A binder for this site on the bacterial toxin CcdB had to meet two kinds of chemistry at once: strands bearing mostly aliphatic side chains, and the loops and helices beside them, which presented backbone polar groups and charged residues. Every structure and outcome described here came from computational prediction, and none from experiment.

The target had the sequence: MGGGRGPALREVPAVLMRFDVHRVAGSDVTLALKVQSDFHDHLDTCVVVPLIPLARTKMKPALRLQPVFNVAGQPYMLATPALASVPVGDLGDRVGSLADQHSVIVDALDFLFQGF

The starting binder was a 123-residue nanobody: EVQLLESGGGEVQPGGSLRLSCAASGFVFVFYNMSWYRQAPGKQREWVSIIYIEGSTEYAESVKGRFTISRDNAKNTLYLQMSSLRAEDTAVYYCARQKPGADDVSEEAYDYWGQGTLVTVKP

Predicted starting complex, target first:
Amino acid sequence: MGGGRGPALREVPAVLMRFDVHRVAGSDVTLALKVQSDFHDHLDTCVVVPLIPLARTKMKPALRLQPVFNVAGQPYMLATPALASVPVGDLGDRVGSLADQHSVIVDALDFLFQGF
Amino acid sequence: EVQLLESGGGEVQPGGSLRLSCAASGFVFVFYNMSWYRQAPGKQREWVSIIYIEGSTEYAESVKGRFTISRDNAKNTLYLQMSSLRAEDTAVYYCARQKPGADDVSEEAYDYWGQGTLVTVKP
Repeated sequence: MGGGRGPALREVPAVLMRFDVHRVAGSDVTLALKVQSDFHDHLDTCVVVPLIPLARTKMKPALRLQPVFNVAGQPYMLATPALASVPVGDLGDRVGSLADQHSVIVDALDFLFQGF
Repeated sequence: EVQLLESGGGEVQPGGSLRLSCAASGFVFVFYNMSWYRQAPGKQREWVSIIYIEGSTEYAESVKGRFTISRDNAKNTLYLQMSSLRAEDTAVYYCARQKPGADDVSEEAYDYWGQGTLVTVKP
């Protein structure tokens, strides 16, 4: 096992899958979308993108760059330019998955980094 | 432990510039809207500017066009670039973290505050 997780005891919040949506420590409002490949789960950090409730955004989403997804019955904007690396310990409970939207998410990331 | 530590205050001539910094620690900085407030001697604390998670910004009318709020999420640091400073900008400037889910910029919308940094614009 070459990952950054120990195999001996379960760690809270233990299991991270790409495109899972997590709570973030101290906040029930803005969620974190894991965009880092599971191949890198040995790291002590995880690259995430904030999901902001659409009702609370102060700008019109640039839909290709900032797509909107339903998470637990509510629309969220993916704030792709605000992606960040966070300590794994700051990710809380999983609230859902956007794996079925992976093409839209990857396109937003490609657009951010490549412009196409 | 949430901490917000302001720096960069000082004395400046009218028309001058300063850049304030606020070093944040103890929380996932990128997941919070952040603001600057200020309090002039003998006056109520007033909101100056906010930067949202998605990168948009808003300014009090009195500073619009002269101040620029920004953040460096890699350094967990909030900035306020102040230019064309005037005597009425003399105040203690505070960094503040907006409560998740807050709808406005009232003082009640913020759960953590820095200790402040003094900006003095000489007459």

Residues are numbered sequentially along each chain, without an antibody numbering scheme. In the starting model, the binder's CDR1 placed V28 against target V24, V86 and D90, V30 against target A82 and A84, and F31 among target V24, T30, A32, V48 and P50, while its Y32 hydrogen-bonded to the backbone of target G26. In CDR2, Y52 lay against target K58, I53 met target T30, P50 and I52, and E54 touched target M59 and M77 and hydrogen-bonded to the K58 backbone. In CDR3, P100 rested on target V29, and both G101 and D103 engaged target R56. Each design was made from, and compared with, the best one so far, termed the reference.

The first design carried S56R in CDR2, and its predicted engagement with the target faded sharply. The serine had only grazed target K58, and with arginine the binder could not be placed reliably. A bulky guanidinium group may have been hard to accommodate there, although no contacts were available to confirm this. The starting design remained the reference.

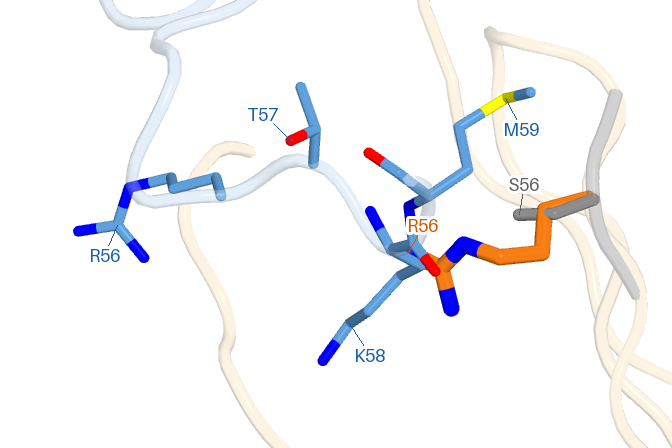
S56R laid onto the earlier design's pose near target R56, T57, K58 and M59, with the old side chain in gray, the new one in orange and target residues in blue. In every panel, a dashed line is a polar contact in that particular model; the description keeps to bonds found in a majority of the models.

The CDR3 mutation D103Y was flagged as probably binding more loosely than the reference. Aspartate had formed a salt bridge with target R56, whereas tyrosine made only glancing contact with target K58. Either the lost charge pair or the added bulk could have been responsible, and this design alone did not separate them. It was not retained.

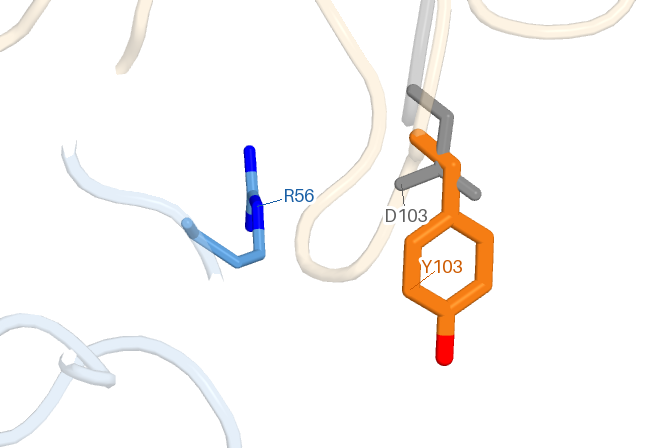
D103Y shown with target R56.

Against the target, the G101F design was predicted to perform far worse than the reference. The backbone of this CDR3 glycine had hydrogen-bonded to target R56, and the phenylalanine variant gave no dependable binding mode. The large ring plausibly crowded the interface or altered the course of the loop, and glycine was kept.

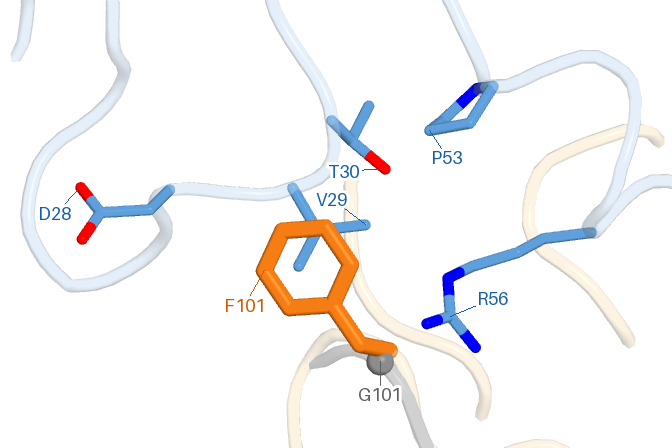
G101F laid onto the earlier design's pose, with target D28, V29, T30, P53 and R56.

What Y32F did to the binder was to raise its predicted affinity. Removing the hydroxyl from this CDR1 residue gave up the hydrogen bond to the backbone of target G26, and the ring instead lay against target G26 and S27. A hydroxyl must shed water to enter an interface, and its bond here may not have repaid that cost. The Y32F design became the reference.

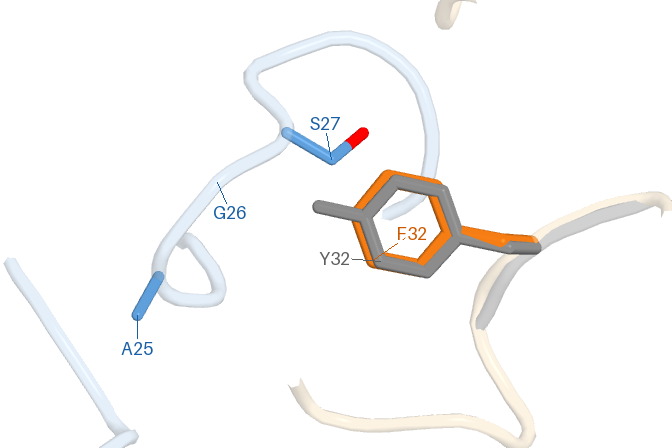
Y32F beside target A25, G26 and S27.

The computed effect of F31E, at the neighbouring CDR1 position, was strongly unfavorable for binding. Phenylalanine had been seated among target V24, T30, A32, V48 and P50, while glutamate yielded no trustworthy complex. These largely nonpolar residues offered no countercharge, so burying a carboxylate among them was presumably costly. The mutation was discarded.

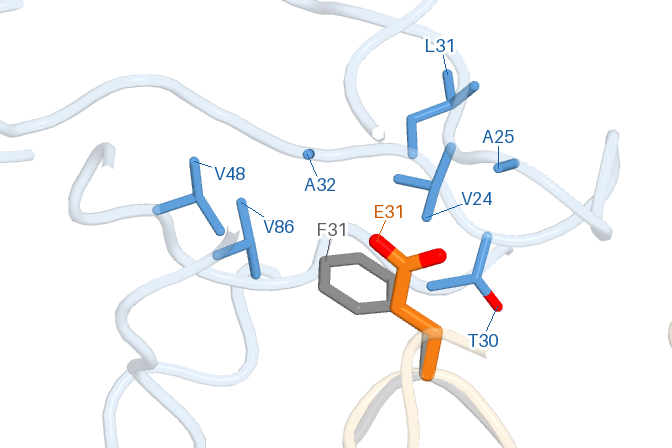
F31E laid onto the earlier design's pose, with target residues including V24, T30, A32 and V48.

For binding to the target, F31R was predicted to be highly detrimental. The ring's contacts with the aliphatic patch had no identifiable replacement, because the binder's position became uncertain. Since both signs of charge had failed, the likely difficulty was placing any charged group in such hydrophobic surroundings.

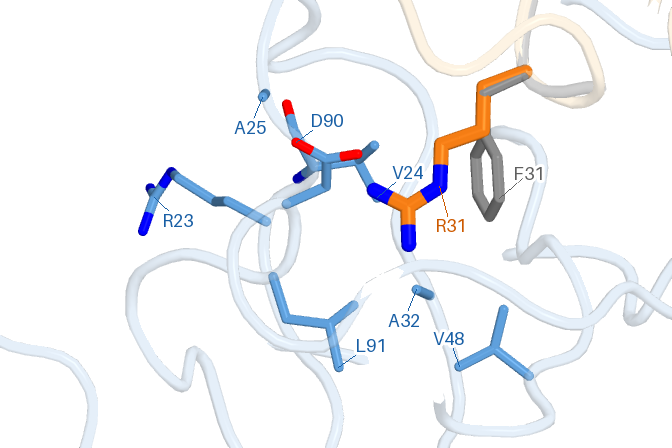
F31R laid onto the earlier design's pose, with target residues including R23, V24, V48 and D90.

The F31W design's engagement with the target likewise fell steeply in the prediction. Tryptophan preserved aromatic character, yet no well-defined arrangement took the place of the phenylalanine contacts. This suggested a pocket of limited size, in which the larger indole could not settle between target V24, A32, V48 and P50.

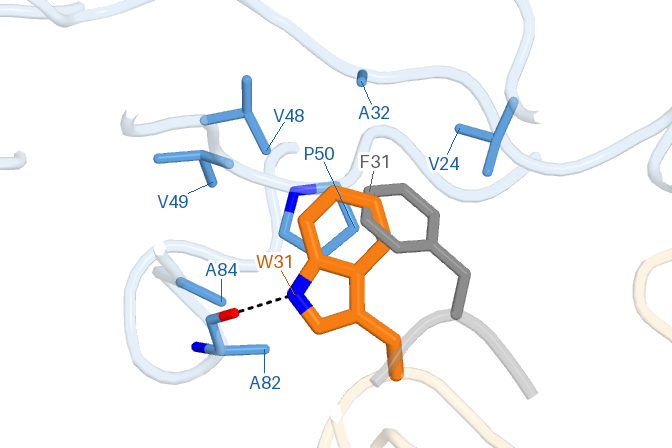
F31W with target V24, A32, V48, V49, P50, A82 and A84.

F31T registered as probably much looser in binding than the reference. Threonine still touched target V24 and T30 but no longer reached A32, V48 or P50. Its neighbours were also affected: binder V30 gained contact with target P50, and binder V28 lost target V24. The short side chain apparently left the pocket underfilled, and the adjustment of CDR1 did not compensate. F31 therefore stayed in place.

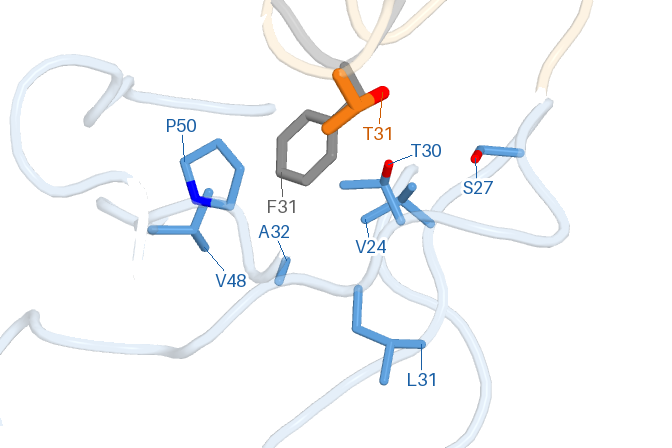
F31T with target V24, S27, T30, L31, A32, V48 and P50.

In CDR2, the Y52E design was expected to perform far worse against the target than the reference. Tyrosine had rested against target K58, and glutamate both maintained that contact and added a salt bridge to it. An exposed ion pair often gains little in competition with water, whereas an aromatic ring can cover a lysine's methylene chain and interact with its charge. The ring was probably the more valuable partner, and it was retained.

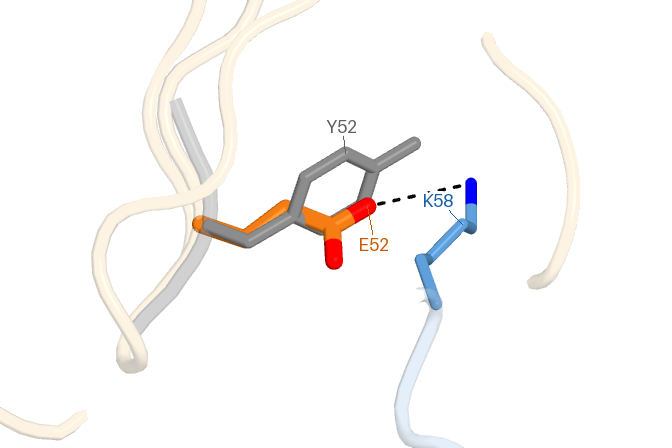
Y52E beside target K58.

Introducing Y52Q lowered the binder's modelled affinity, though less severely. Glutamine lay against target K58 just as tyrosine had, so the contacts alone did not explain the decline. Taken with Y52E, the result suggested that a broad, rigid ring suited this lysine better than a flexible polar chain. The reference was unchanged.

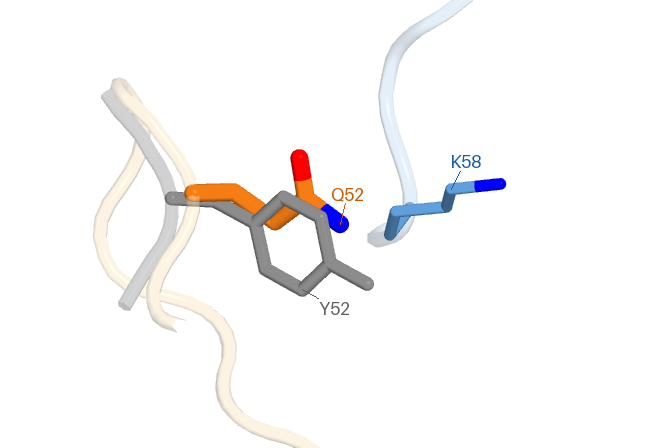
Y52Q beside target K58.

The predicted effect of V30I in CDR1 was unfavorable for binding. Valine had touched target A82 and A84, while isoleucine kept only A84. Although the mutation added just a methylene group, the longer branch seemingly fitted less well against these small residues, illustrating that more hydrophobic bulk need not give more contact. Valine was kept.

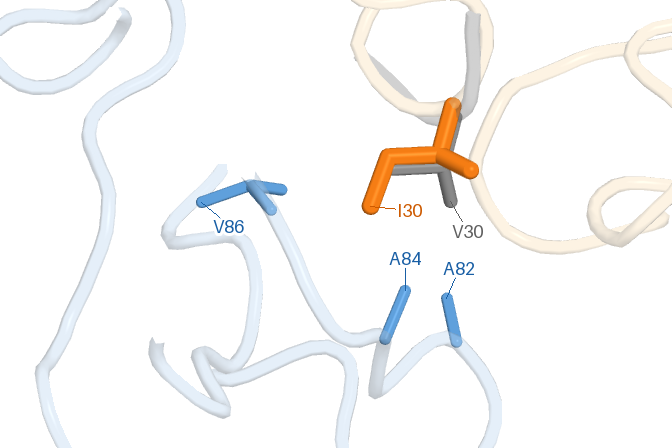
V30I with target A82, A84 and V86.

For predicted binding, F31H was severely detrimental. Histidine offered a flat ring in place of the one held among target V24, T30, A32, V48 and P50, but the complex could not be modelled with confidence. Imidazole is smaller than a phenyl ring and carries nitrogens that need hydrogen-bonding partners, which this pocket may have been unable to supply.

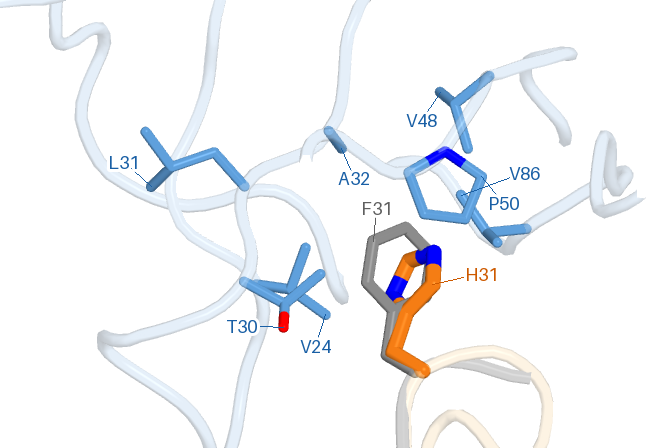
F31H laid onto the earlier design's pose, with target residues including V24, T30, A32, V48 and P50.

With F31L, computed engagement with the target again weakened greatly. Leucine preserved the hydrophobicity of the position, yet the phenylalanine contacts gave way to an unresolved binding mode. Nonpolar character thus appeared insufficient, and the reach and flatness of the ring probably mattered too. The Y32F design continued as the reference.

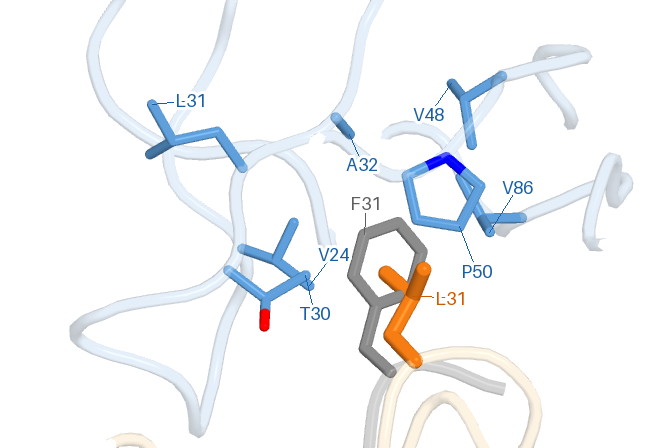
F31L with target V24, T30, L31, A32, V48, P50 and V86.

S56K was flagged as probably binding more tightly than the reference. Where serine had scarcely reached target K58, the new lysine packed against it, and binder E54 gained contact with target I52. Two lysines can associate through their methylene chains while their charged ends point apart, which may have happened here. The contrast with S56R suggested that side-chain shape mattered more than positive charge, although the contacts did not fully explain so wide a difference. Y32F/S56K became the reference.

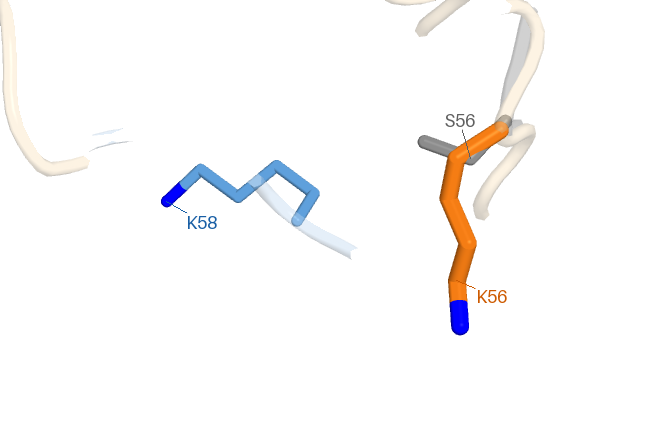
S56K beside target K58.

Against the target, the F31I design was predicted to perform far worse than this new reference. Phenylalanine had still occupied its pocket around target V24, A32 and V48, and isoleucine left the binder without a credible placement. A side chain that branches close to the backbone was presumably a poor substitute for an extended planar ring, and the mutation was dropped.

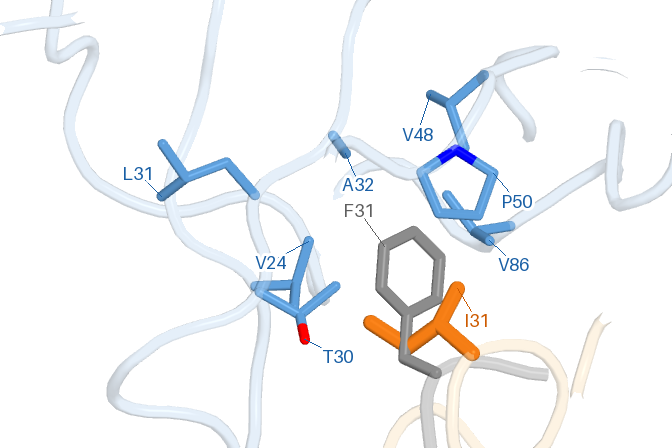
F31I with target V24, T30, L31, A32, V48, P50 and V86.

F31L, now made in the Y32F/S56K background, greatly lowered predicted affinity. As before, no reliable complex emerged once the ring's contacts with the hydrophobic patch were removed. The gain in CDR2 evidently could not offset this loss in CDR1, so phenylalanine remained.

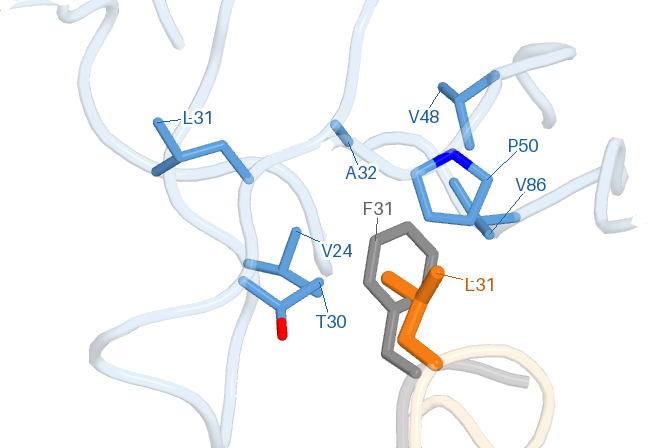
F31L in the Y32F/S56K background, with target residues including V24, T30, A32, V48 and P50.

The modelled effect of D103T was roughly neutral for binding. The salt bridge to target R56 disappeared, and threonine only brushed target R56 and K58. This implied that the ion pair contributed little overall, and that the earlier decline with D103Y owed more to the tyrosine than to the missing charge. With no clear gain, the reference kept D103.

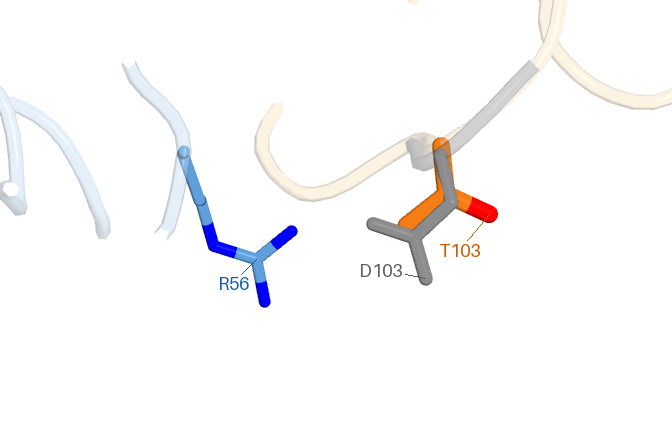
D103T shown with target R56.

For binding to the target, G101V was predicted to be about neutral. Valine preserved the backbone hydrogen bond to target R56, while binder D103 lost its salt bridge to that residue, again suggesting that the bridge was dispensable. Position 101 thus tolerated a modest side chain, which pointed to size as the likely problem with G101F. The mutation was not carried forward.

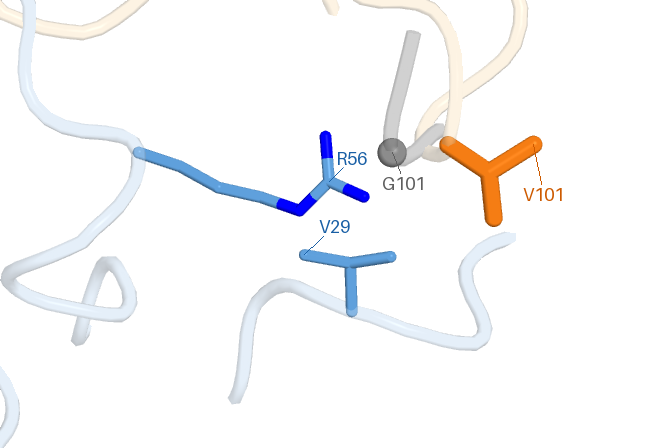
G101V with target V29 and R56.

The best design overall was Y32F/S56K, which was predicted to bind far better than the starting nanobody, with moderate confidence in its modelled interface. Its sequence was: EVQLLESGGGEVQPGGSLRLSCAASGFVFVFFNMSWYRQAPGKQREWVSIIYIEGKTEYAESVKGRFTISRDNAKNTLYLQMSSLRAEDTAVYYCARQKPGADDVSEEAYDYWGQGTLVTVKP

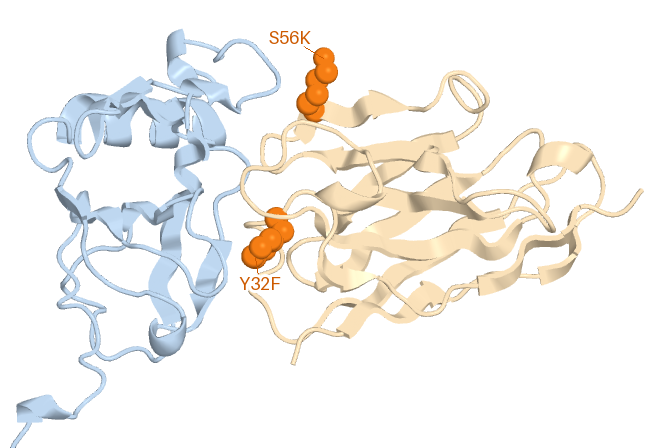
The whole final complex, with the target in pale blue, the binder in pale orange and the side chains changed by Y32F/S56K as orange spheres.

Taken together, the predictions favored a binder anchored by phenylalanine at position 31, seated among target V24, T30, A32, V48 and P50. Every replacement tried there, whether charged, polar, aliphatic or a different ring, fared far worse. Elsewhere in CDR1, they preferred valine to isoleucine at position 30, against target A82 and A84, and phenylalanine to tyrosine at position 32, along target G26 and S27. A second centre of contact formed around target K58, which was best served by tyrosine at binder position 52 and lysine at 56. Binder V28, I53, E54 and P100 also lay in the interface but were never varied, so their requirements remained unknown.

CDR3 appeared more permissive, accepting glycine or valine at position 101, with its backbone bond to target R56, and aspartate or threonine at 103. The predictions disfavored large aromatic residues at those two positions, arginine at binder position 56, and the exchange of the ring at binder position 52 for a flexible polar side chain, even one that formed a salt bridge. On the whole, they rewarded closely fitted nonpolar contact over additional charge pairing.